Target, a DUF3558 domain-containing protein from a Vulcanimicrobiota bacterium: MMRRIAGLLALLLSACTPPSPAPKDWHAIAGETDAWSSGSGTRLQEYRLTATPFSGGLQDLASQVTIDVLTRHRGARLEGSTPLQSCPGAAGVARFRLPGERRLDEAFSVRRGHAVRVTYVHPAGITGDPAALEAMKSSLCALTAGVPNQ

Starting design, an 89-residue minibinder: MSKTLEKVIEELEKLAEENADDETHSITYEYKGFTLTSYLIEEDDSDEPPFYVFVLKDENGNIVEAGSADSLEDIGEVVVEVNEEYANQ

In silico complex, binder last:
């Protein structure tokens, strides 16, 4: 109810670009831009989309992403870094083990001078939620999806 | 501790000391074709001690290992262990 209204208002604030690429039926996180959650407690999942200026290639971004995640998450360890299979030439994904039996999947692409990044945090014991995985694909693989024109 | 590991740790500590006054607090270390980069991280408003972030790349620039560590000794162990695992493939 109130979260639906807030989510609709956020979409209206982005009127000159495609709507915010929230995972389907996830809830906007109060006080945060382009961040959503699903579940609670030990089943909590969080999804965040960012786009920031970036002038390097995809491999350079992979290095920056890895350092940024490890700096923000004490005790994290990289488990692997691969092309994003849904768009292997356009995006990569780095997967991290976090303390507390959690994982962080950082998916990223370089588009029109920007690093587009998705941060998906979830319990280690689950497969990724289809809503989050579809949102990730939509934001990173399509040429114009999820990244507003500057 | 093996002599190889002791030498790696000594080199890392030497590099860290050489960069102690540097704003970046970063080190770069080459080991058998791998390149290690490490950064000292200090958190604002935290009483917890600083920690290190490291990235280890192979000869082609691909990240083969990365994580956080509480000491350069731990990073040295990772560098040696990962290289040994790589050599067995």

The site comprised a target helix bearing Gln59, Ser63, Thr66, Ile67, Leu70 and Thr71, a loop from His73 to Ala76, and a strand carrying Arg77 and Leu78. The binder's second and third strands lay against the helix, while its fourth paired with target Ala76 and Leu78 through backbone hydrogen bonds. All structures and binding changes described here were computational predictions, not experimental observations. Each step mutated the best design so far, termed the reference, and was compared with it.

The first step evaluated H25N with E65D, and the predicted verdict was a gain. Binder position 25, in a loop, had no steady target contact as either residue. On the fourth strand, Asp65 kept the salt bridge that Glu65 had made with target Arg77. The shorter acid may have held that bridge with less flexibility, but the two mutations were not separated. Both entered the reference.

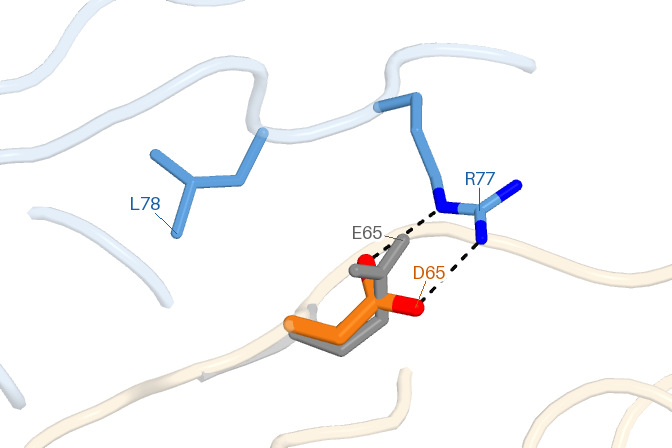
E65D beside target Arg77 and Leu78, with the old side chain gray, the new one orange and target residues blue. These views use one predicted model apiece and draw its polar contacts as dashes; the text follows the consensus of the predictions, so the two can differ.

What was modeled next was A66E, and it appeared to impair binding severely. Binder Ala66, on the fourth strand, had packed against target Leu78 and shared a backbone hydrogen bond with it. With glutamate, the binder could not be placed reliably, suggesting that a long, charged side chain did not suit this nonpolar spot. Ala66 was retained.

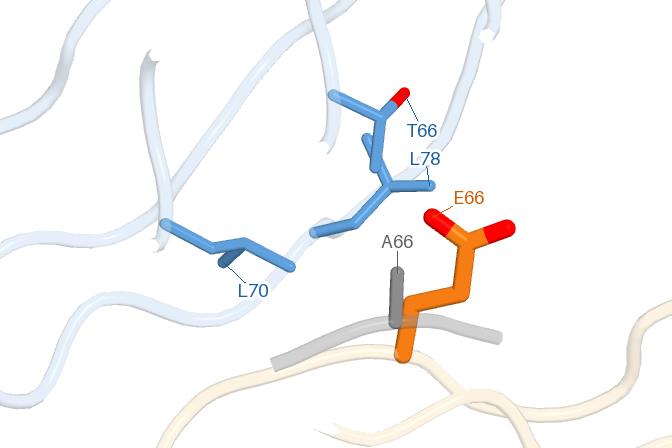
A66E with target Thr66, Leu70 and Leu78.

Model output for Y39D with F54L indicated weaker binding. Binder Tyr39, on the second strand, had rested on target Ile67, whereas Asp39 made no steady contact. On the third strand, Phe54 had packed against target Arg77, but Leu54 only grazed target Leu70. Binder Ser68 also lost its backbone bond to target Ala76. Removing either aromatic surface could have been costly, and neither mutation was kept.

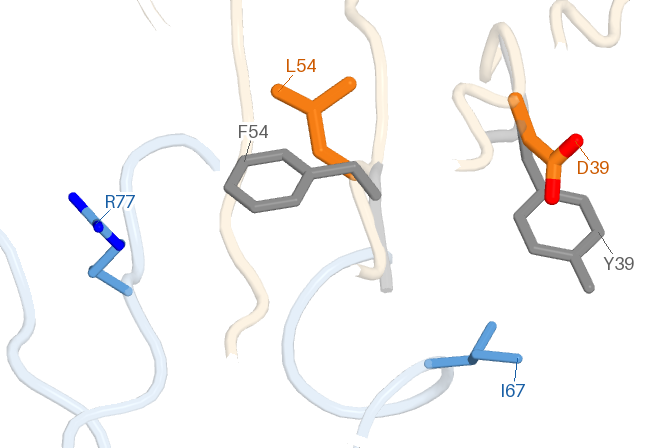
F54L and Y39D with target Ile67 and Arg77.

For V53I with A66Y, the predicted verdict was a large loss. Binder Val53, on the third strand, had packed against target Leu70, and the variant yielded no dependable binding arrangement. Isoleucine added only one carbon, so a bulky ring at the strand pairing was the likelier cause, although it was not tested alone. The reference stood.

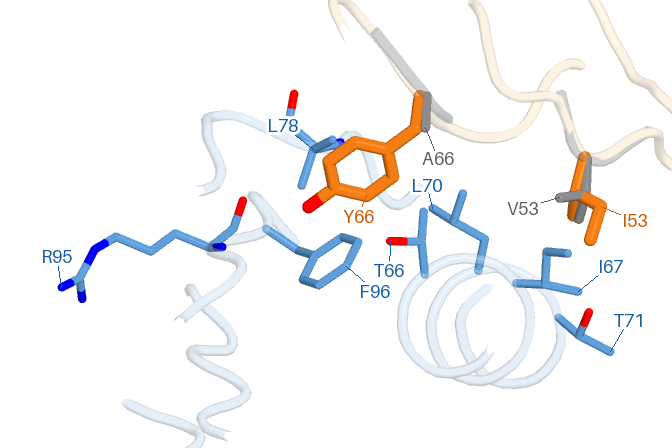
A66Y and V53I laid onto the earlier design's pose, near target Thr66, Ile67, Leu70, Thr71 and Leu78.

E43L with A66P, as modeled, appeared to weaken binding greatly. Binder Glu43, in a loop, had only brushed target Thr71, and the variant's position on the target was uncertain. Proline lacks an amide hydrogen and fits poorly within a sheet, so it may have disrupted pairing with target Leu78. Both mutations were discarded.

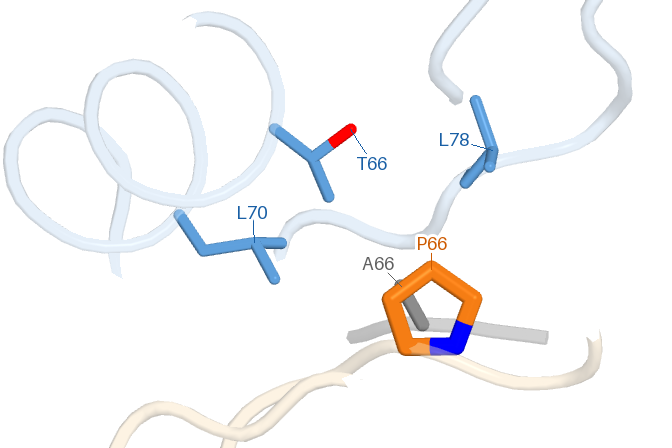
A66P with target Thr66, Leu70 and Leu78.

The model returned impaired binding for Y39V with P49E. Binder Val39 scarcely reached target Ile67, where tyrosine had packed. Glu49 preserved the loop's backbone hydrogen bond to target Arg74, but binder Ser68 lost its bonds to target Gly75 and Ala76. As with aspartate, a shorter residue at position 39 may have left the helix poorly covered, though losing proline's rigidity could also have contributed. The pair was rejected.

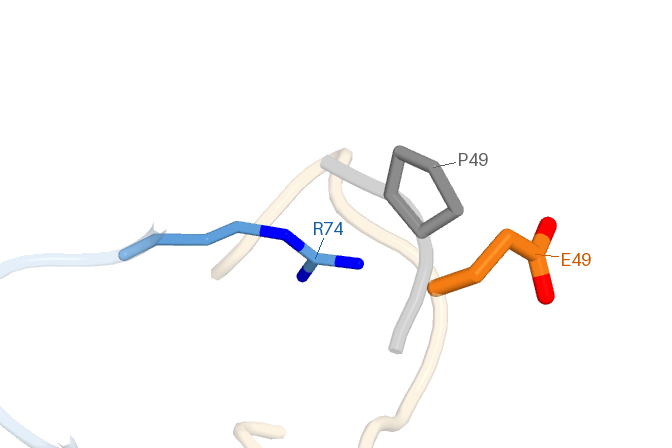
P49E with target Arg74.

D65E with A66L received a predicted verdict of a large loss. Binder Glu65 still formed the salt bridge with target Arg77, and Leu66 kept the backbone bond to target Leu78 while also reaching target Leu70. However, binder Tyr39, Ile41 and Lys57 lost their respective contacts with target Ile67, Thr71 and Ser63. The added bulk may have levered the sheet away from the helix. The reference was unchanged.

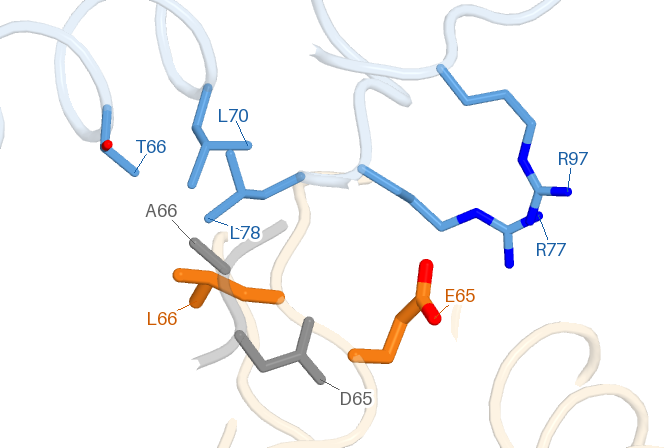
A66L and D65E with target Thr66, Leu70, Arg77, Leu78 and Arg97.

The next modeled mutation, G67A, appeared to enhance binding. Binder Gly67, on the fourth strand, had made only glancing contact with target Leu70, Ala76 and Arg77, whereas alanine packed against Arg77. The methyl group probably added useful surface and steadied the strand, outweighing the contacts lost between binder Gly61 and target Gln59 and between binder Ile63 and target Thr66. G67A joined the reference.

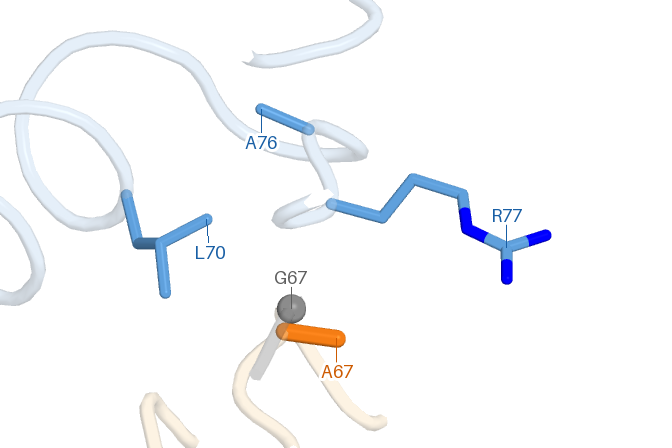
G67A with target Leu70, Ala76 and Arg77.

Model output for V53L with N60Q showed essentially unaltered binding. Binder Leu53 kept valine's packing on target Leu70 and extended to target Thr71. Loop position 60 bonded to target Gln59 through the backbone with either side chain. Both conservative exchanges seemed tolerated, but they were not adopted.

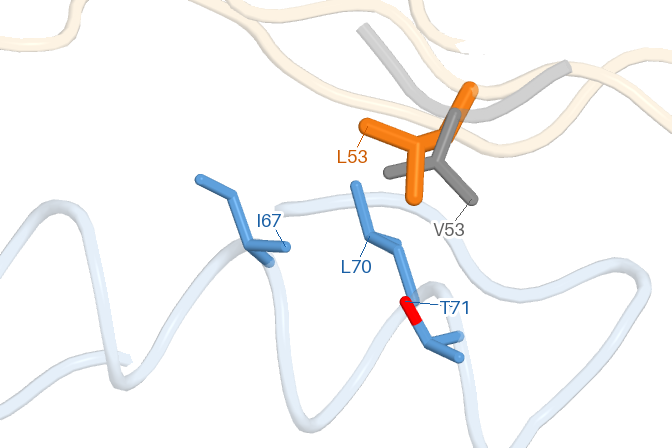
V53L with target Ile67, Leu70 and Thr71.

For I41S with A66F, the computed verdict was a heavy loss. Binder Ile41, on the second strand, had packed against target Thr71, and no credible complex emerged for the variant. Serine offered less nonpolar surface, while phenylalanine may have crowded the strand pairing. Their effects could not be separated, and neither was kept.

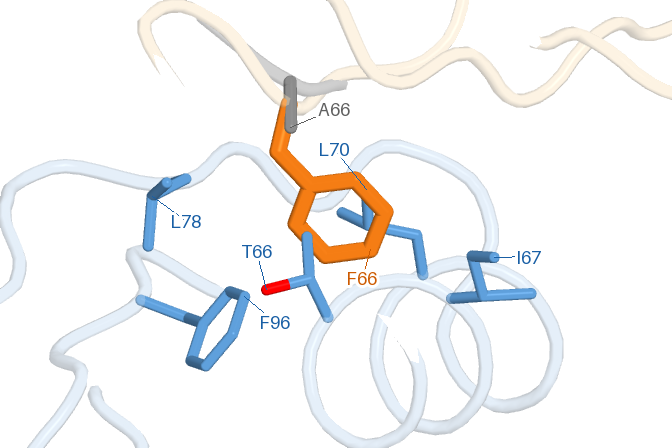
A66F laid onto the earlier design's pose, with target Thr66, Ile67, Leu70, Leu78 and Phe96.

When T24S was modeled, it appeared to leave binding unaffected. Neither residue at this binder loop position contacted the target steadily, consistent with a minor change away from the interface. Binder Phe51 gained packing on target Thr71 without evident benefit. Thr24 remained.

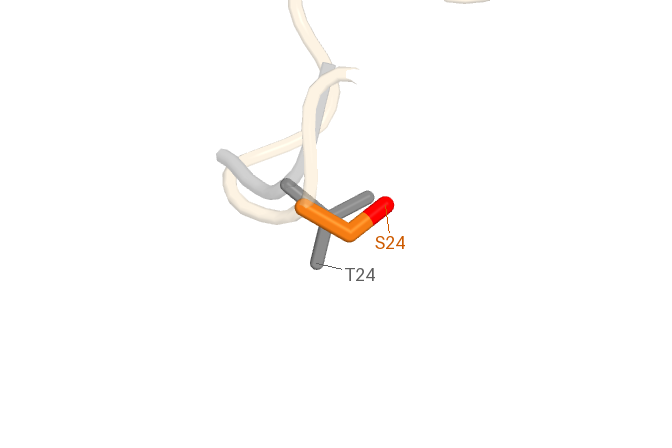
T24S, with no target residue close enough to be drawn.

The model indicated improved binding for E23P with A69V. Neither binder position, 23 in a loop or 69 on the fourth strand, had steady target contact before or after, but Ser68 gained packing against target Leu70 and Arg74. Proline may have stiffened the loop, or valine, which favors strands, may have steadied its neighbor Ser68. Any such effect was indirect, and both mutations were carried forward.

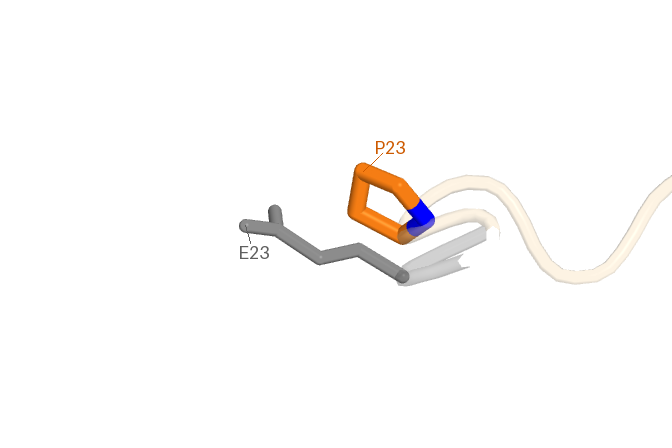
E23P, with the old binder laid onto the new pose and no target residue close enough to be drawn.

The predicted verdict on P50L with I63E was a loss. Both binder loop positions had been marginal contacts. Leu50 now made a backbone hydrogen bond to target Arg74, and Glu63 bonded to and packed against target Thr66. However, binder Lys57 lost its bond to target Ser63, and Ser68 exchanged packing on target Arg74 and Gly75 for new hydrogen bonds. The additions apparently did not compensate, and the reference stood.

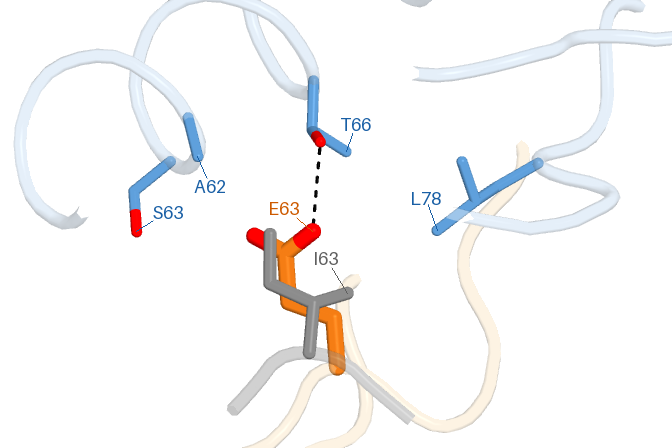
I63E with target Ala62, Ser63, Thr66 and Leu78.

V78A, once modeled, appeared to make little difference to binding. This position in the binder's second helix only skimmed target Arg77 as valine or alanine, so there was probably little contact to lose. Val78 was retained.

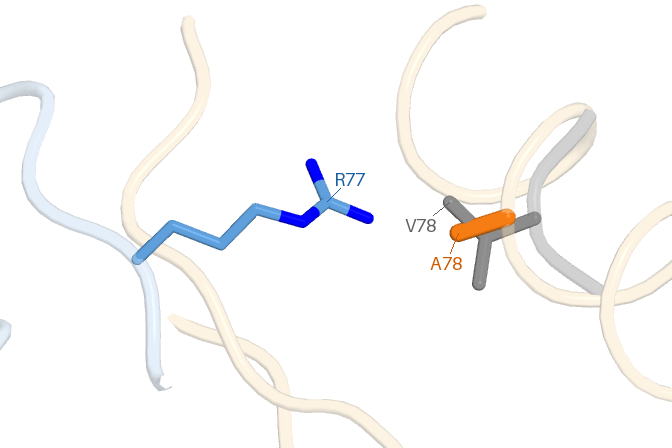
V78A with target Arg77.

Model output for I41G pointed to reduced binding. Glycine gave up most of isoleucine's contact with target Thr71. Binder Glu42 took up packing and a backbone bond there, and Asp44 formed a salt bridge with target Arg74, but Ser68 lost its packing on target Leu70, Arg74 and Gly75. This single mutation suggested that the nonpolar side chain helped seat the sheet, and Ile41 was kept.

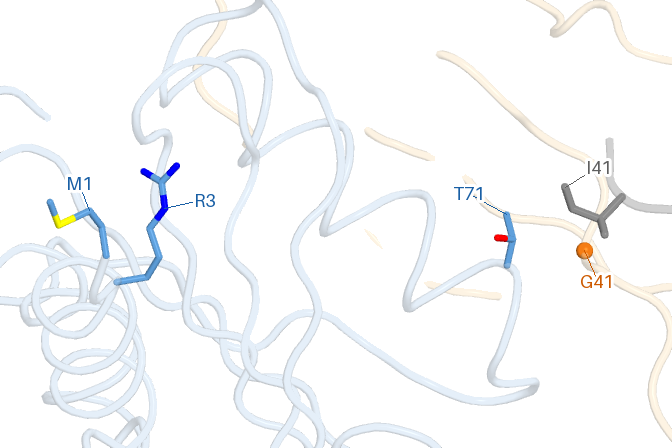
I41G with target Met1, Arg3 and Thr71.

For F51L with A66S, the predicted verdict was a large loss. Binder Leu51, on the third strand, still packed against target Thr71 and Arg74, and Ser66 preserved both contacts with target Leu78. Binder Ser68 lost packing on target Arg74 and Gly75, but the contacts did not explain so large a decline. A hydroxyl in nonpolar surroundings or the missing aromatic ring could have been responsible. Neither mutation was adopted.

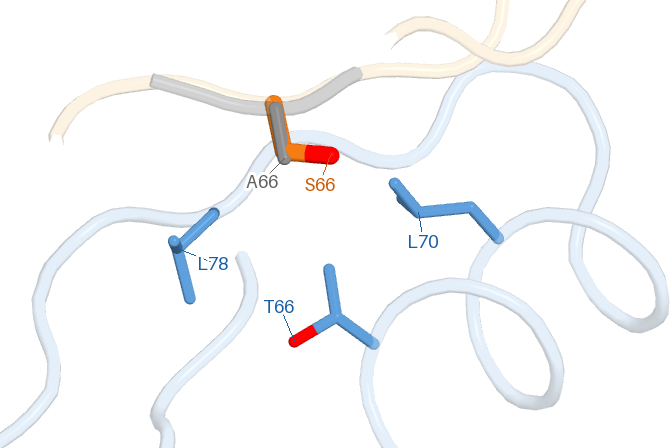
A66S with target Thr66, Leu70 and Leu78.

The best design overall carried E23P, H25N, E65D, G67A and A69V. It formed a confidently modeled interface and was predicted to bind far better than the starting design.

Final design: MSKTLEKVIEELEKLAEENADDPTNSITYEYKGFTLTSYLIEEDDSDEPPFYVFVLKDENGNIVDAASVDSLEDIGEVVVEVNEEYANQ

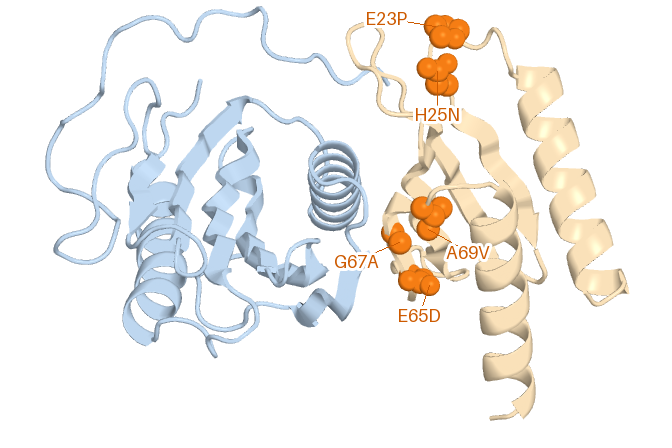
The final complex, with the target pale blue, the binder pale orange and side chains that differ from the start shown as orange spheres.

The predictions favored a binder strand fitted closely against target Ala76 to Leu78, with an acid at binder position 65 for target Arg77, alanine at 66 and 67, and Ser68 against the target loop. Every variant replacing Ala66, whether with a charged, polar, bulky or proline residue, fared far worse, although only glutamate was tested alone.

Against the target helix, the favored designs presented largely nonpolar side chains: binder Tyr39 on Ile67, Ile41 and Phe51 on Thr71, and Val53 on Leu70, where leucine also seemed acceptable. Binder Lys57 bonded to target Ser63, while Phe51, the Pro49 backbone and Asp70 engaged target Arg74. The predictions argued against shrinking binder positions 39 and 41, and against adding contacts at the expense of the sheet's existing fit.